Designing a minibinder for a Roadblock/LAMTOR2 domain protein

The target was a Roadblock/LAMTOR2 domain-containing protein from Myxococcota.

Target sequence: MSRRSLIGRDQSISAFSAILRRFCDASGVLAAALTDGEGETVDYAGGLDPFDIKIAAAESAVLMHAVREAGALDWHAARELVVRGSVRSLAIFTLSDGYALMALMPRRAFRVSGRALQEVLRDLGEEAGLSSDHPVLRASERWIHVDVSTEATDRRRPASVWLEGGWCGLEILGRYIAGPNRRDLGYRVRLKNGAELTLVRERLGIWFADELPLGA

Starting binder sequence: MIKILSIFIEPNEVFPLDNNSDYKVELISKFEIIIIGEDGSSLRLDLKHLLDSDSKWYILEIFIYIDDE

The two are predicted to dock like this:
Amino acid sequence: MSRRSLIGRDQSISAFSAILRRFCDASGVLAAALTDGEGETVDYAGGLDPFDIKIAAAESAVLMHAVREAGALDWHAARELVVRGSVRSLAIFTLSDGYALMALMPRRAFRVSGRALQEVLRDLGEEAGLSSDHPVLRASERWIHVDVSTEATDRRRPASVWLEGGWCGLEILGRYIAGPNRRDLGYRVRLKNGAELTLVRERLGIWFADELPLGA
Amino acid sequence: MIKILSIFIEPNEVFPLDNNSDYKVELISKFEIIIIGEDGSSLRLDLKHLLDSDSKWYILEIFIYIDDE
Repeated sequence: MSRRSLIGRDQSISAFSAILRRFCDASGVLAAALTDGEGETVDYAGGLDPFDIKIAAAESAVLMHAVREAGALDWHAARELVVRGSVRSLAIFTLSDGYALMALMPRRAFRVSGRALQEVLRDLGEEAGLSSDHPVLRASERWIHVDVSTEATDRRRPASVWLEGGWCGLEILGRYIAGPNRRDLGYRVRLKNGAELTLVRERLGIWFADELPLGA
Repeated sequence: MIKILSIFIEPNEVFPLDNNSDYKVELISKFEIIIIGEDGSSLRLDLKHLLDSDSKWYILEIFIYIDDE
């Protein structure tokens, strides 16, 4: 019997917890919570202690509020905050009416999958009438989620990238420490179509590229 | 358009990673930084209670994603 199945919830299961659970499963985050405009947890999901999740959610709401109130020219329009940590990472995403989604991530994670995020924000919006013109619903200009297949004998080593309905083989040009903090395992690769990309595998096993794979 | 502010934190040094940044970053502790804008406004981020009650946790990097207007 799984130890996680023995950690009881401290509130009734709701439609929000099911949506958040699917998000945790799809993204690999440790826990997620939805907070309201007062910073109170609406619901949560994940394998962590509910008290710890709720504390993190409340503190996340305070942090995002502080960022948006900072008075710097562009900070009032902040939509996402990511704190990348050596032990654990945090991401906060704004929704309408002061609501926010918080994700607790494993150590050194720096991004939640754009596809998983798009799905959870859509599902939350449908369930609660919330909206989000969230930046990650559009392709990131710097770190873009990509599907990568790996070598059968080494799941940390890329073999192909999914492009427009098909897998494109690649040649590894180099391996190095990469990513925005220079602490992730990265590969500079050349795709069979001639494009060169940096692929980064982050802690959750999700791959990111430094530019869009060819869409032309 | 999405503007991304990126702040890299070395164990013994704190600084913004984007060139020509209009803000300063000061390290208060392992869990706490202050970001000071050119207009004198400031933002304090205190993450001690959020991420780790064990003092082994360090902030490596912060990203703020802002809608470009």

All structures and binding outcomes here were predicted by a computer model, and none was measured.

Predicted affinity after Leu43→Arg and Glu61→Ile turned out lower than for the starting binder, which was the first reference. Binder Leu43 had rested on the target's Ala66, Val67, Ala70 and Trp75, while binder Glu61 had formed a salt bridge with target Arg84. The variant could not be placed reliably, perhaps because it put a charge on a greasy patch and removed one from an ion pair.

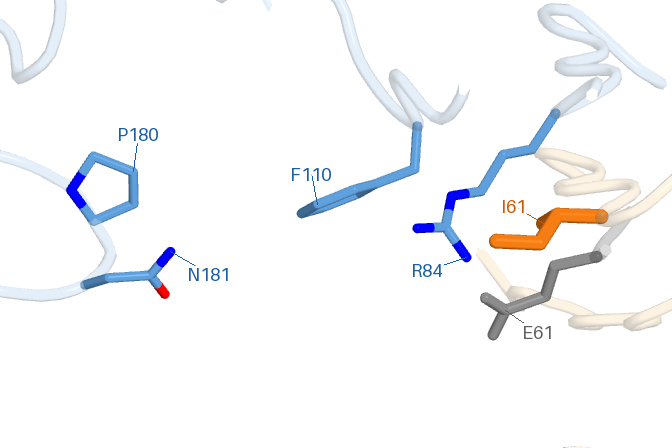
Glu61→Ile near target Arg84, Phe110 and Asn181, with the old side chain in gray, the new one in orange and target residues in blue. In every panel, a dashed line is a polar contact in that particular model; the text counts only contacts that most of the models share.

For His49→Gln with Glu61→Tyr, the prediction was weaker binding than the reference, with no dependable pose. The binder's loop residue His49 had only grazed target Ile55. The likelier cost lay at binder position 61, where tyrosine could not supply a negative charge for the target's Arg84.

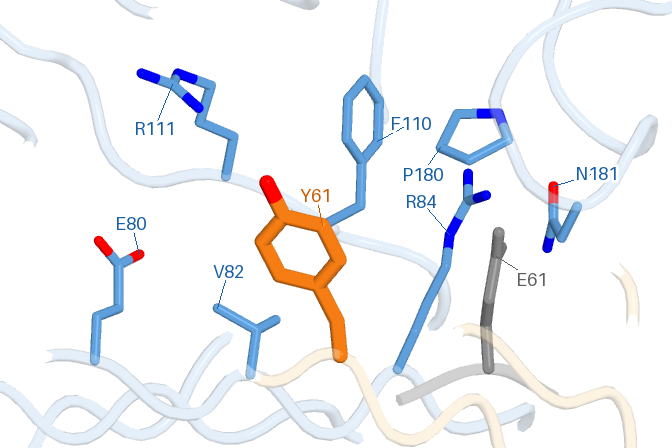
Glu61→Tyr, laid onto the earlier pose, near target Val82, Arg84 and Arg111.

The variant carrying Tyr58→Glu, Glu61→Lys and Asp67→Thr was predicted to engage the target less strongly than the reference. Binder Tyr58 had lain against target Ser86, and binder Glu61 and Asp67 had paired with target Arg84 and Arg79. Its placement was uncertain, but the chemistry ruled out both salt bridges and may have set lysine against arginine.

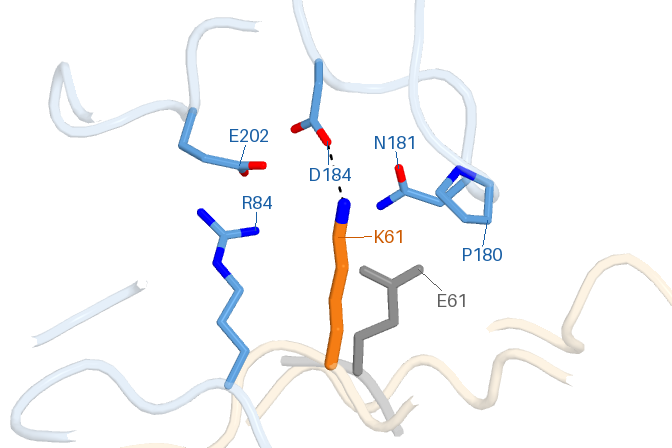
Glu61→Lys near target Arg84, Asp184 and Glu202.

According to the model, Phe8→Leu, Ser41→Ala and Leu45→Glu weakened the interface. Binder Phe8 and Ser41 had made only glancing contacts, whereas binder Leu45 had leaned on Leu63 in a target helix. No clear pose emerged. A carboxylate pressed against leucine would give up water without gaining a partner, making Leu45→Glu the main suspect.

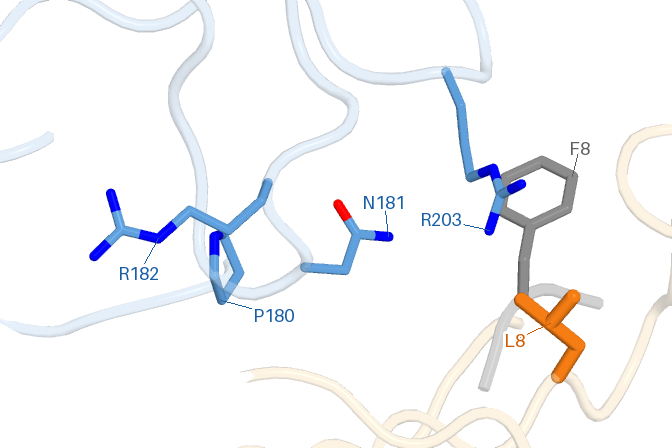
Phe8→Leu near target Pro180, Asn181 and Arg182.

Relative to the reference, Tyr58→Arg with Glu61→Leu was expected to bind worse, and the model could not settle on a position for it. The binder lost both the ring that had met target Ser86 and the acid that had met target Arg84. Extra positive charge may also have suited this arginine-rich surface poorly.

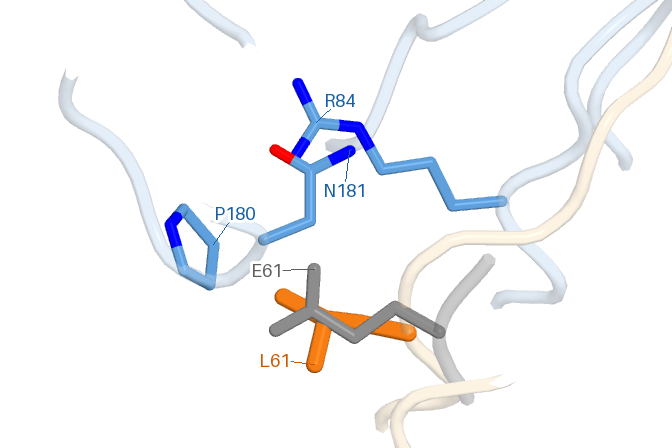
Glu61→Leu, laid onto the earlier pose, near target Arg84, Pro180 and Asn181.

Set against the reference, Trp57→Ser with Ile62→Glu came out worse in predicted binding and had no reliable placement. Binder Trp57 had covered the target's Val83, Gly85, Val87 and Arg88, far more surface than serine could reach. Binder Ile62 had only brushed target Leu81 and Val82, but those were unpromising neighbors for a charge, so either change could have been responsible.

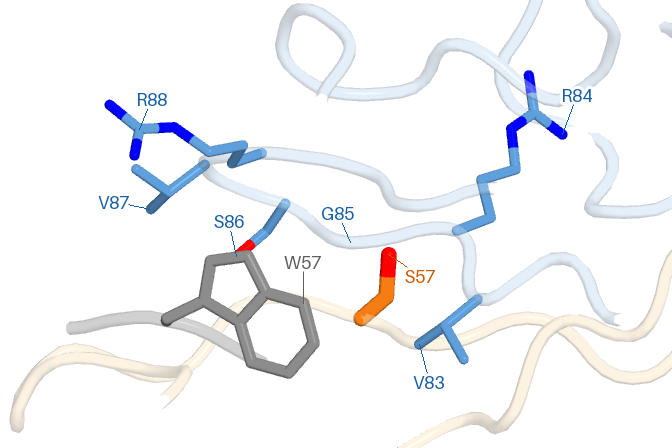
Trp57→Ser, laid onto the earlier pose, beside the target stretch from Val83 to Arg88.

Computed affinity following Lys3→Tyr, Leu50→Ile and Glu61→Lys was lower, with the pose unresolved. Binder Lys3 had made no lasting contact, while binder Leu50 had nestled against target Ala56, Glu59 and Leu90. Isoleucine's different branching may have fitted less well there, and lysine again reversed the charge facing target Arg84.

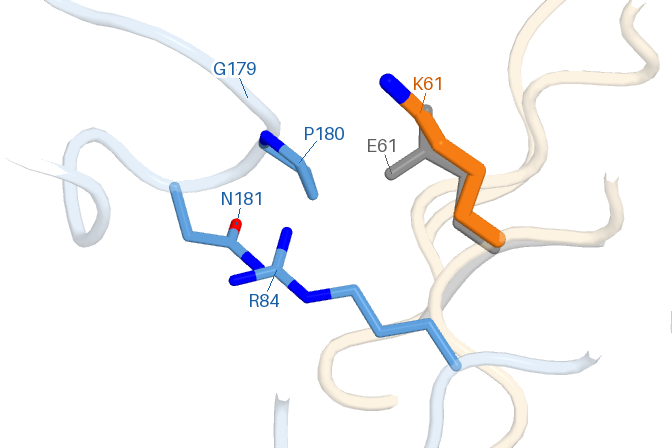
Glu61→Lys near target Arg84, Gly179 and Asn181.

The model's call on Lys3→Gln, Phe8→Trp and Leu60→Gln was weakened binding, without a trustworthy pose. Of the three binder residues, only Leu60 had been well engaged, hydrogen-bonding through its backbone to target Arg84 and lying against target Gly85, Ser86 and Arg183. Polar glutamine may have packed less well, though the bulkier tryptophan could also have contributed.

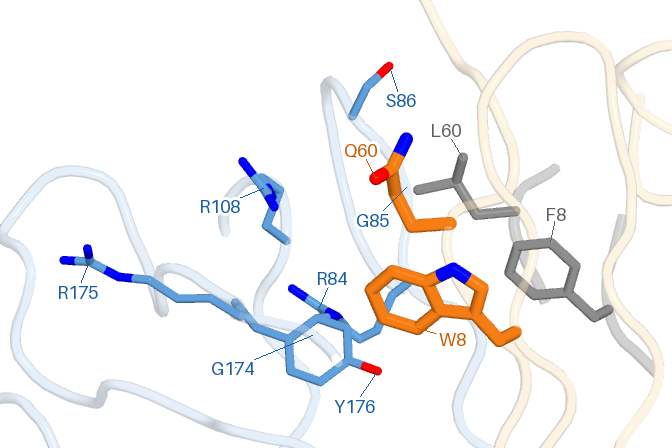
Leu60→Gln and Phe8→Trp, with target Arg84, Gly85, Ser86 and Tyr176.

The variant with Ile4→Val and Phe8→Lys was predicted to engage the target more strongly, and it became the reference. Binder Ile4 had skimmed target Arg142, and binder Phe8 had skimmed the target stretch from Pro180 to Arg182. Neither replacement held a consistent contact, so the contacts did not explain the gain.

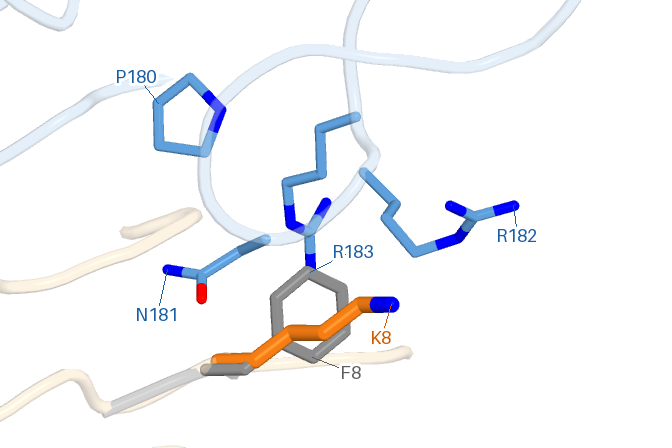
Phe8→Lys near target Pro180, Asn181, Arg182 and Arg183.

The model indicated that Ile59→Thr with Ile66→Tyr strengthened the interface, and both changes were carried forward. Binder Ile59 had rested on target Val83, whereas Thr59 paired backbone to backbone with target Arg84. Binder Ile66 had sat on target Trp75, Ala77 and Ala78, but Tyr66 had no stable partner.

The pose shifted, with the binder's last strand apparently sliding two residues along the target's strand, so that binder Glu61 now paired with target Val82 and binder Ile62 lay on target Val67, Trp75 and Leu81. Binder Leu45 gained target Val67, while binder Tyr58 lost its backbone pairing with target Ser86. The benefit may have come from this new alignment as a whole.

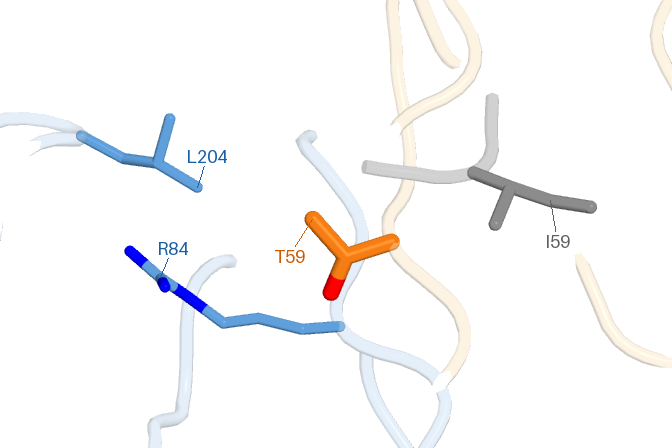
Ile59→Thr near target Arg84 and Leu204, with the old binder laid onto the new pose.

Compared with this reference, Leu5→Phe with Tyr23→Arg was expected to bind far worse and could not be positioned with confidence. Binder Leu5 had packed against target Trp75, and binder Tyr23 had lightly touched target Leu73 and Trp75. A larger ring may have crowded that nonpolar site, or arginine may have brought an unwelcome charge to its rim.

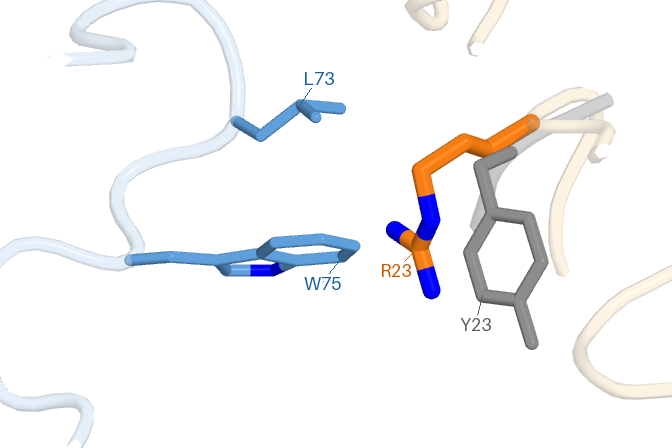
Tyr23→Arg, laid onto the earlier pose, near target Leu73 and Trp75.

Val4→Ala with Leu43→Glu came out far behind the reference in predicted binding, with no settled pose. Binder Val4 had by now come to rest on target Trp75, and alanine offered less to pack with. Glutamate at binder position 43 would have faced target Ala66, Val67, Ala70 and Trp75. With the earlier arginine variant, this suggested that the patch disfavored charge of either sign.

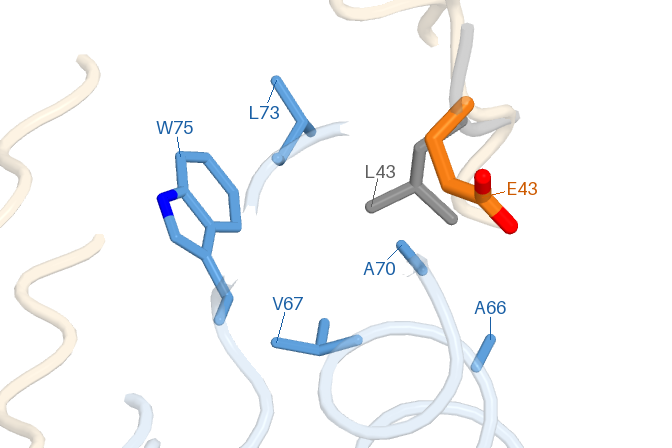
Leu43→Glu, laid onto the earlier pose, near target Ala66, Val67, Ala70 and Trp75.

Predicted affinity after Val4→Ile and Ile62→Arg turned out much lower, and the binder's position was unclear. The first change merely restored the binder's original residue, though now beside target Trp75. The second put a long, charged side chain where binder Ile62 had fitted among target Val67, Trp75 and Leu81, and seemed the more probable cause.

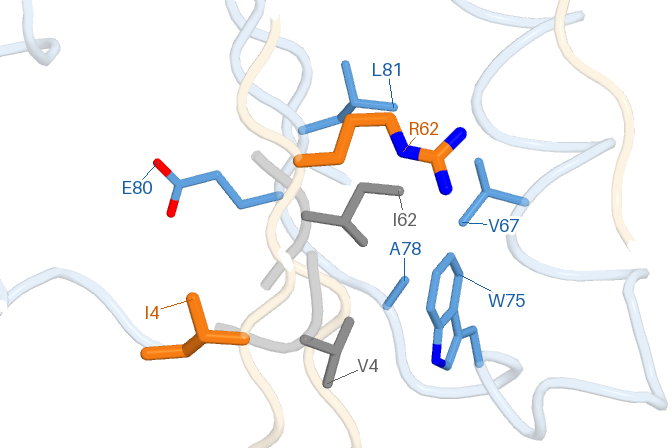
Ile62→Arg and Val4→Ile, laid onto the earlier pose, with target Val67, Trp75 and Leu81.

For Asp54→Ile with Glu61→Leu, the prediction was greatly weakened binding. Binder Asp54 had hardly reached target Val87, whereas Ile54 made backbone hydrogen bonds to target Val87 and Arg88. Binder Leu61 kept the backbone pairing with target Val82 and packed on target Val82 and Arg84, but lost the salt bridge that Glu61 had made with target Arg111. The pose also moved, taking binder Leu50 off target Ala56, Ser60 and Leu63. The new contacts apparently did not make up for those losses.

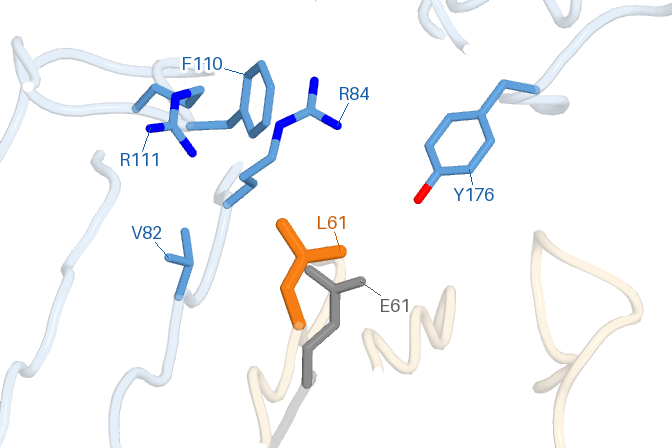
Glu61→Leu near target Val82, Arg84 and Arg111.

The variant bearing Thr59→Phe and Ile62→Asn was predicted to engage the target far less strongly than the reference, and no convincing pose was found. A bulky ring may have disturbed the backbone pairing of binder Thr59 with target Arg84. Asparagine, like glutamate and arginine before it at binder position 62, was probably too polar for the surface around target Leu81.

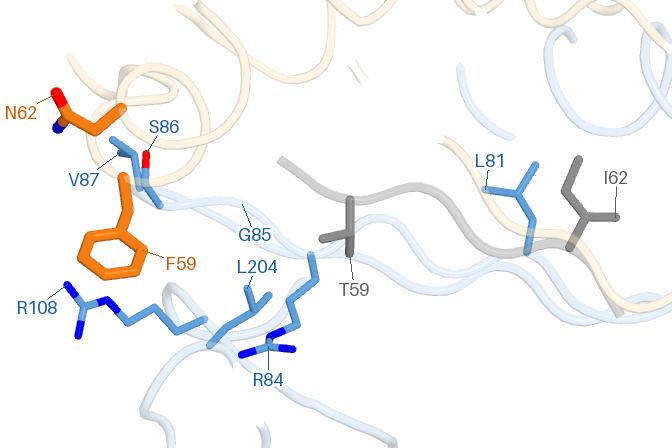
Ile62→Asn and Thr59→Phe, laid onto the earlier pose, with target Leu81, Arg84 and Gly85.

In the model, Tyr58→Asn with Thr59→Asn weakened the interface. Binder Tyr58 had packed on target Val83, while Asn58 instead made a backbone hydrogen bond to target Ser86. Binder Asn59 only grazed target Arg84 and Gly85, losing the pairing that threonine had held. Binder Glu61 returned to target Arg84 and binder Leu45 lost target Val67, suggesting a slip toward the starting alignment. Asparagine favors strands less than tyrosine or threonine does, which may have been the reason.

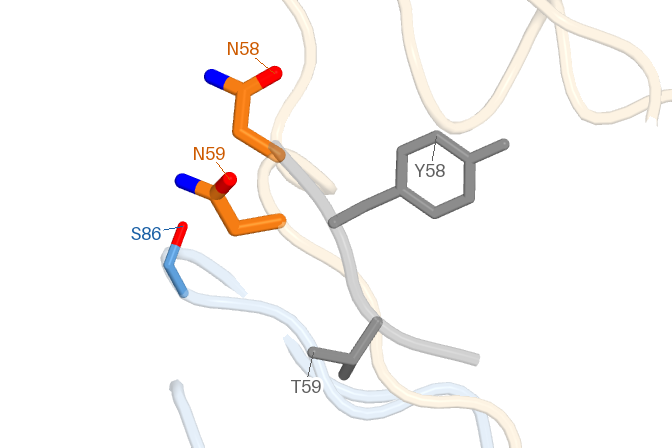
Thr59→Asn and Tyr58→Asn near target Ser86, with the old binder laid onto the new pose.

Relative to the reference, Leu43→Val, His49→Asn and Trp57→Glu together were expected to bind better, and all three were kept. Binder Val43 held on to target Ala66, Ala70 and Trp75 but no longer reached Val67. Binder Asn49 lay against target Glu59, as histidine had. Binder Glu57 made only light contact with the target's Arg84 to Ser86 stretch, where tryptophan had packed and hydrogen-bonded.

Elsewhere, binder Glu61 gained a salt bridge with target Arg84 and binder Tyr66 reached target Asp74, while binder Leu50 lost target Ser60 and Arg88. The new salt bridge may have helped, but no single change could be credited.

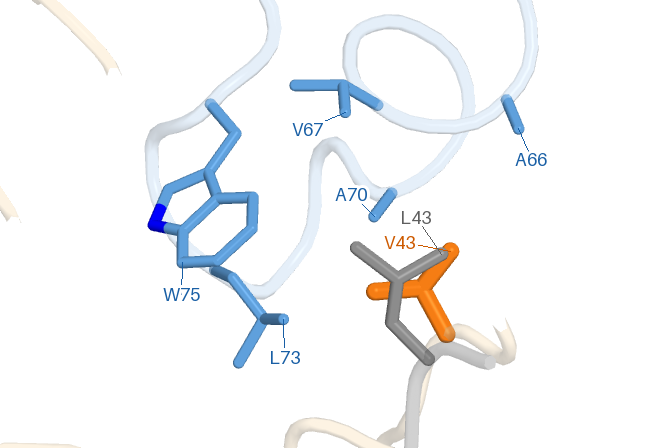
Leu43→Val near target Ala66, Val67, Ala70 and Trp75.

Against the new reference, Ile35→Glu with Phe63→Trp came out far worse in predicted binding and lacked a dependable pose. Binder Ile35 had packed on target Trp75, so glutamate again brought charge to that nonpolar site. Binder Phe63 had lain across target Glu80, Val82 and Arg111 while pairing with the target's backbone, and tryptophan may have been too large there.

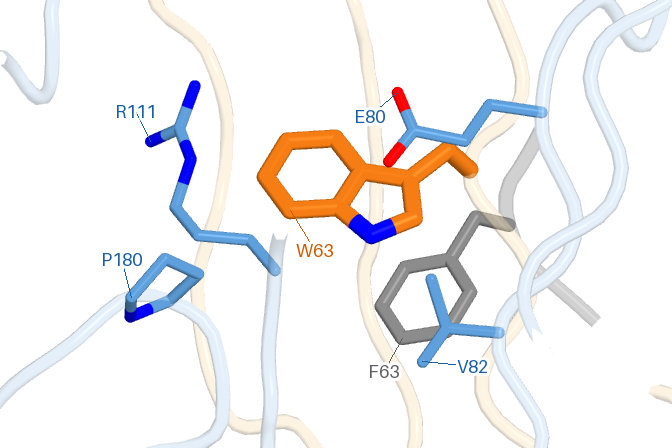
Phe63→Trp near target Glu80, Val82, Arg111 and Pro180.

The best design overall therefore carried Ile4→Val, Phe8→Lys, Leu43→Val, His49→Asn, Trp57→Glu, Ile59→Thr and Ile66→Tyr. It was predicted to bind far better than the starting binder, with a confidently modelled interface.

Final binder sequence: MIKVLSIKIEPNEVFPLDNNSDYKVELISKFEIIIIGEDGSSVRLDLKNLLDSDSKEYTLEIFIYYDDE

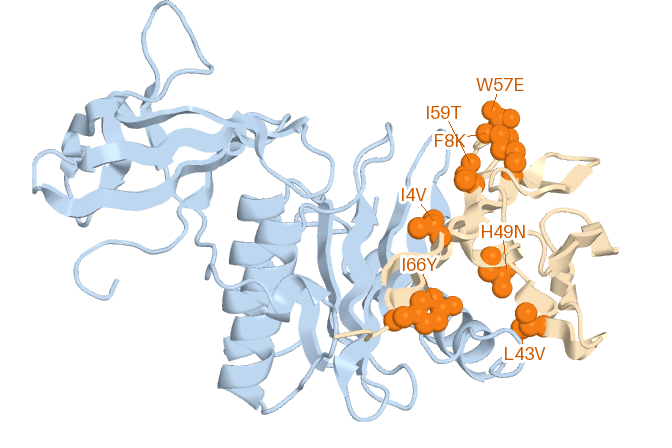
The final complex, with the target in pale blue, the binder in pale orange and side chains that differ from the start as orange spheres.

The predictions favored a binder strand running along the target from Ala77 to Arg84, held by backbone hydrogen bonds from binder Thr59, Glu61, Phe63 and Tyr65. On one face, they favored aliphatic side chains at binder positions 60, 62 and 64, covering target Val67, Trp75 and Leu81. Similar side chains at binder positions 5, 35 and 43 surrounded target Trp75, and binder leucines 45, 47 and 50 covered target Leu63.

On the other face, the model favored an acid at binder position 61, near target Arg84 and Arg111, and every variant that replaced it fared worse. Binder Phe63 and Tyr65 supplied aromatic packing, while binder Tyr66 and Asp67 made polar contacts with target Asp74 and Arg138.

Since changes always came in groups, each preference remained an inference. The predictions argued for avoiding charged or polar residues at binder positions 35, 43, 45 and 62, larger side chains at 5 and 63, and substitutions that loosened the backbone pairing at 59.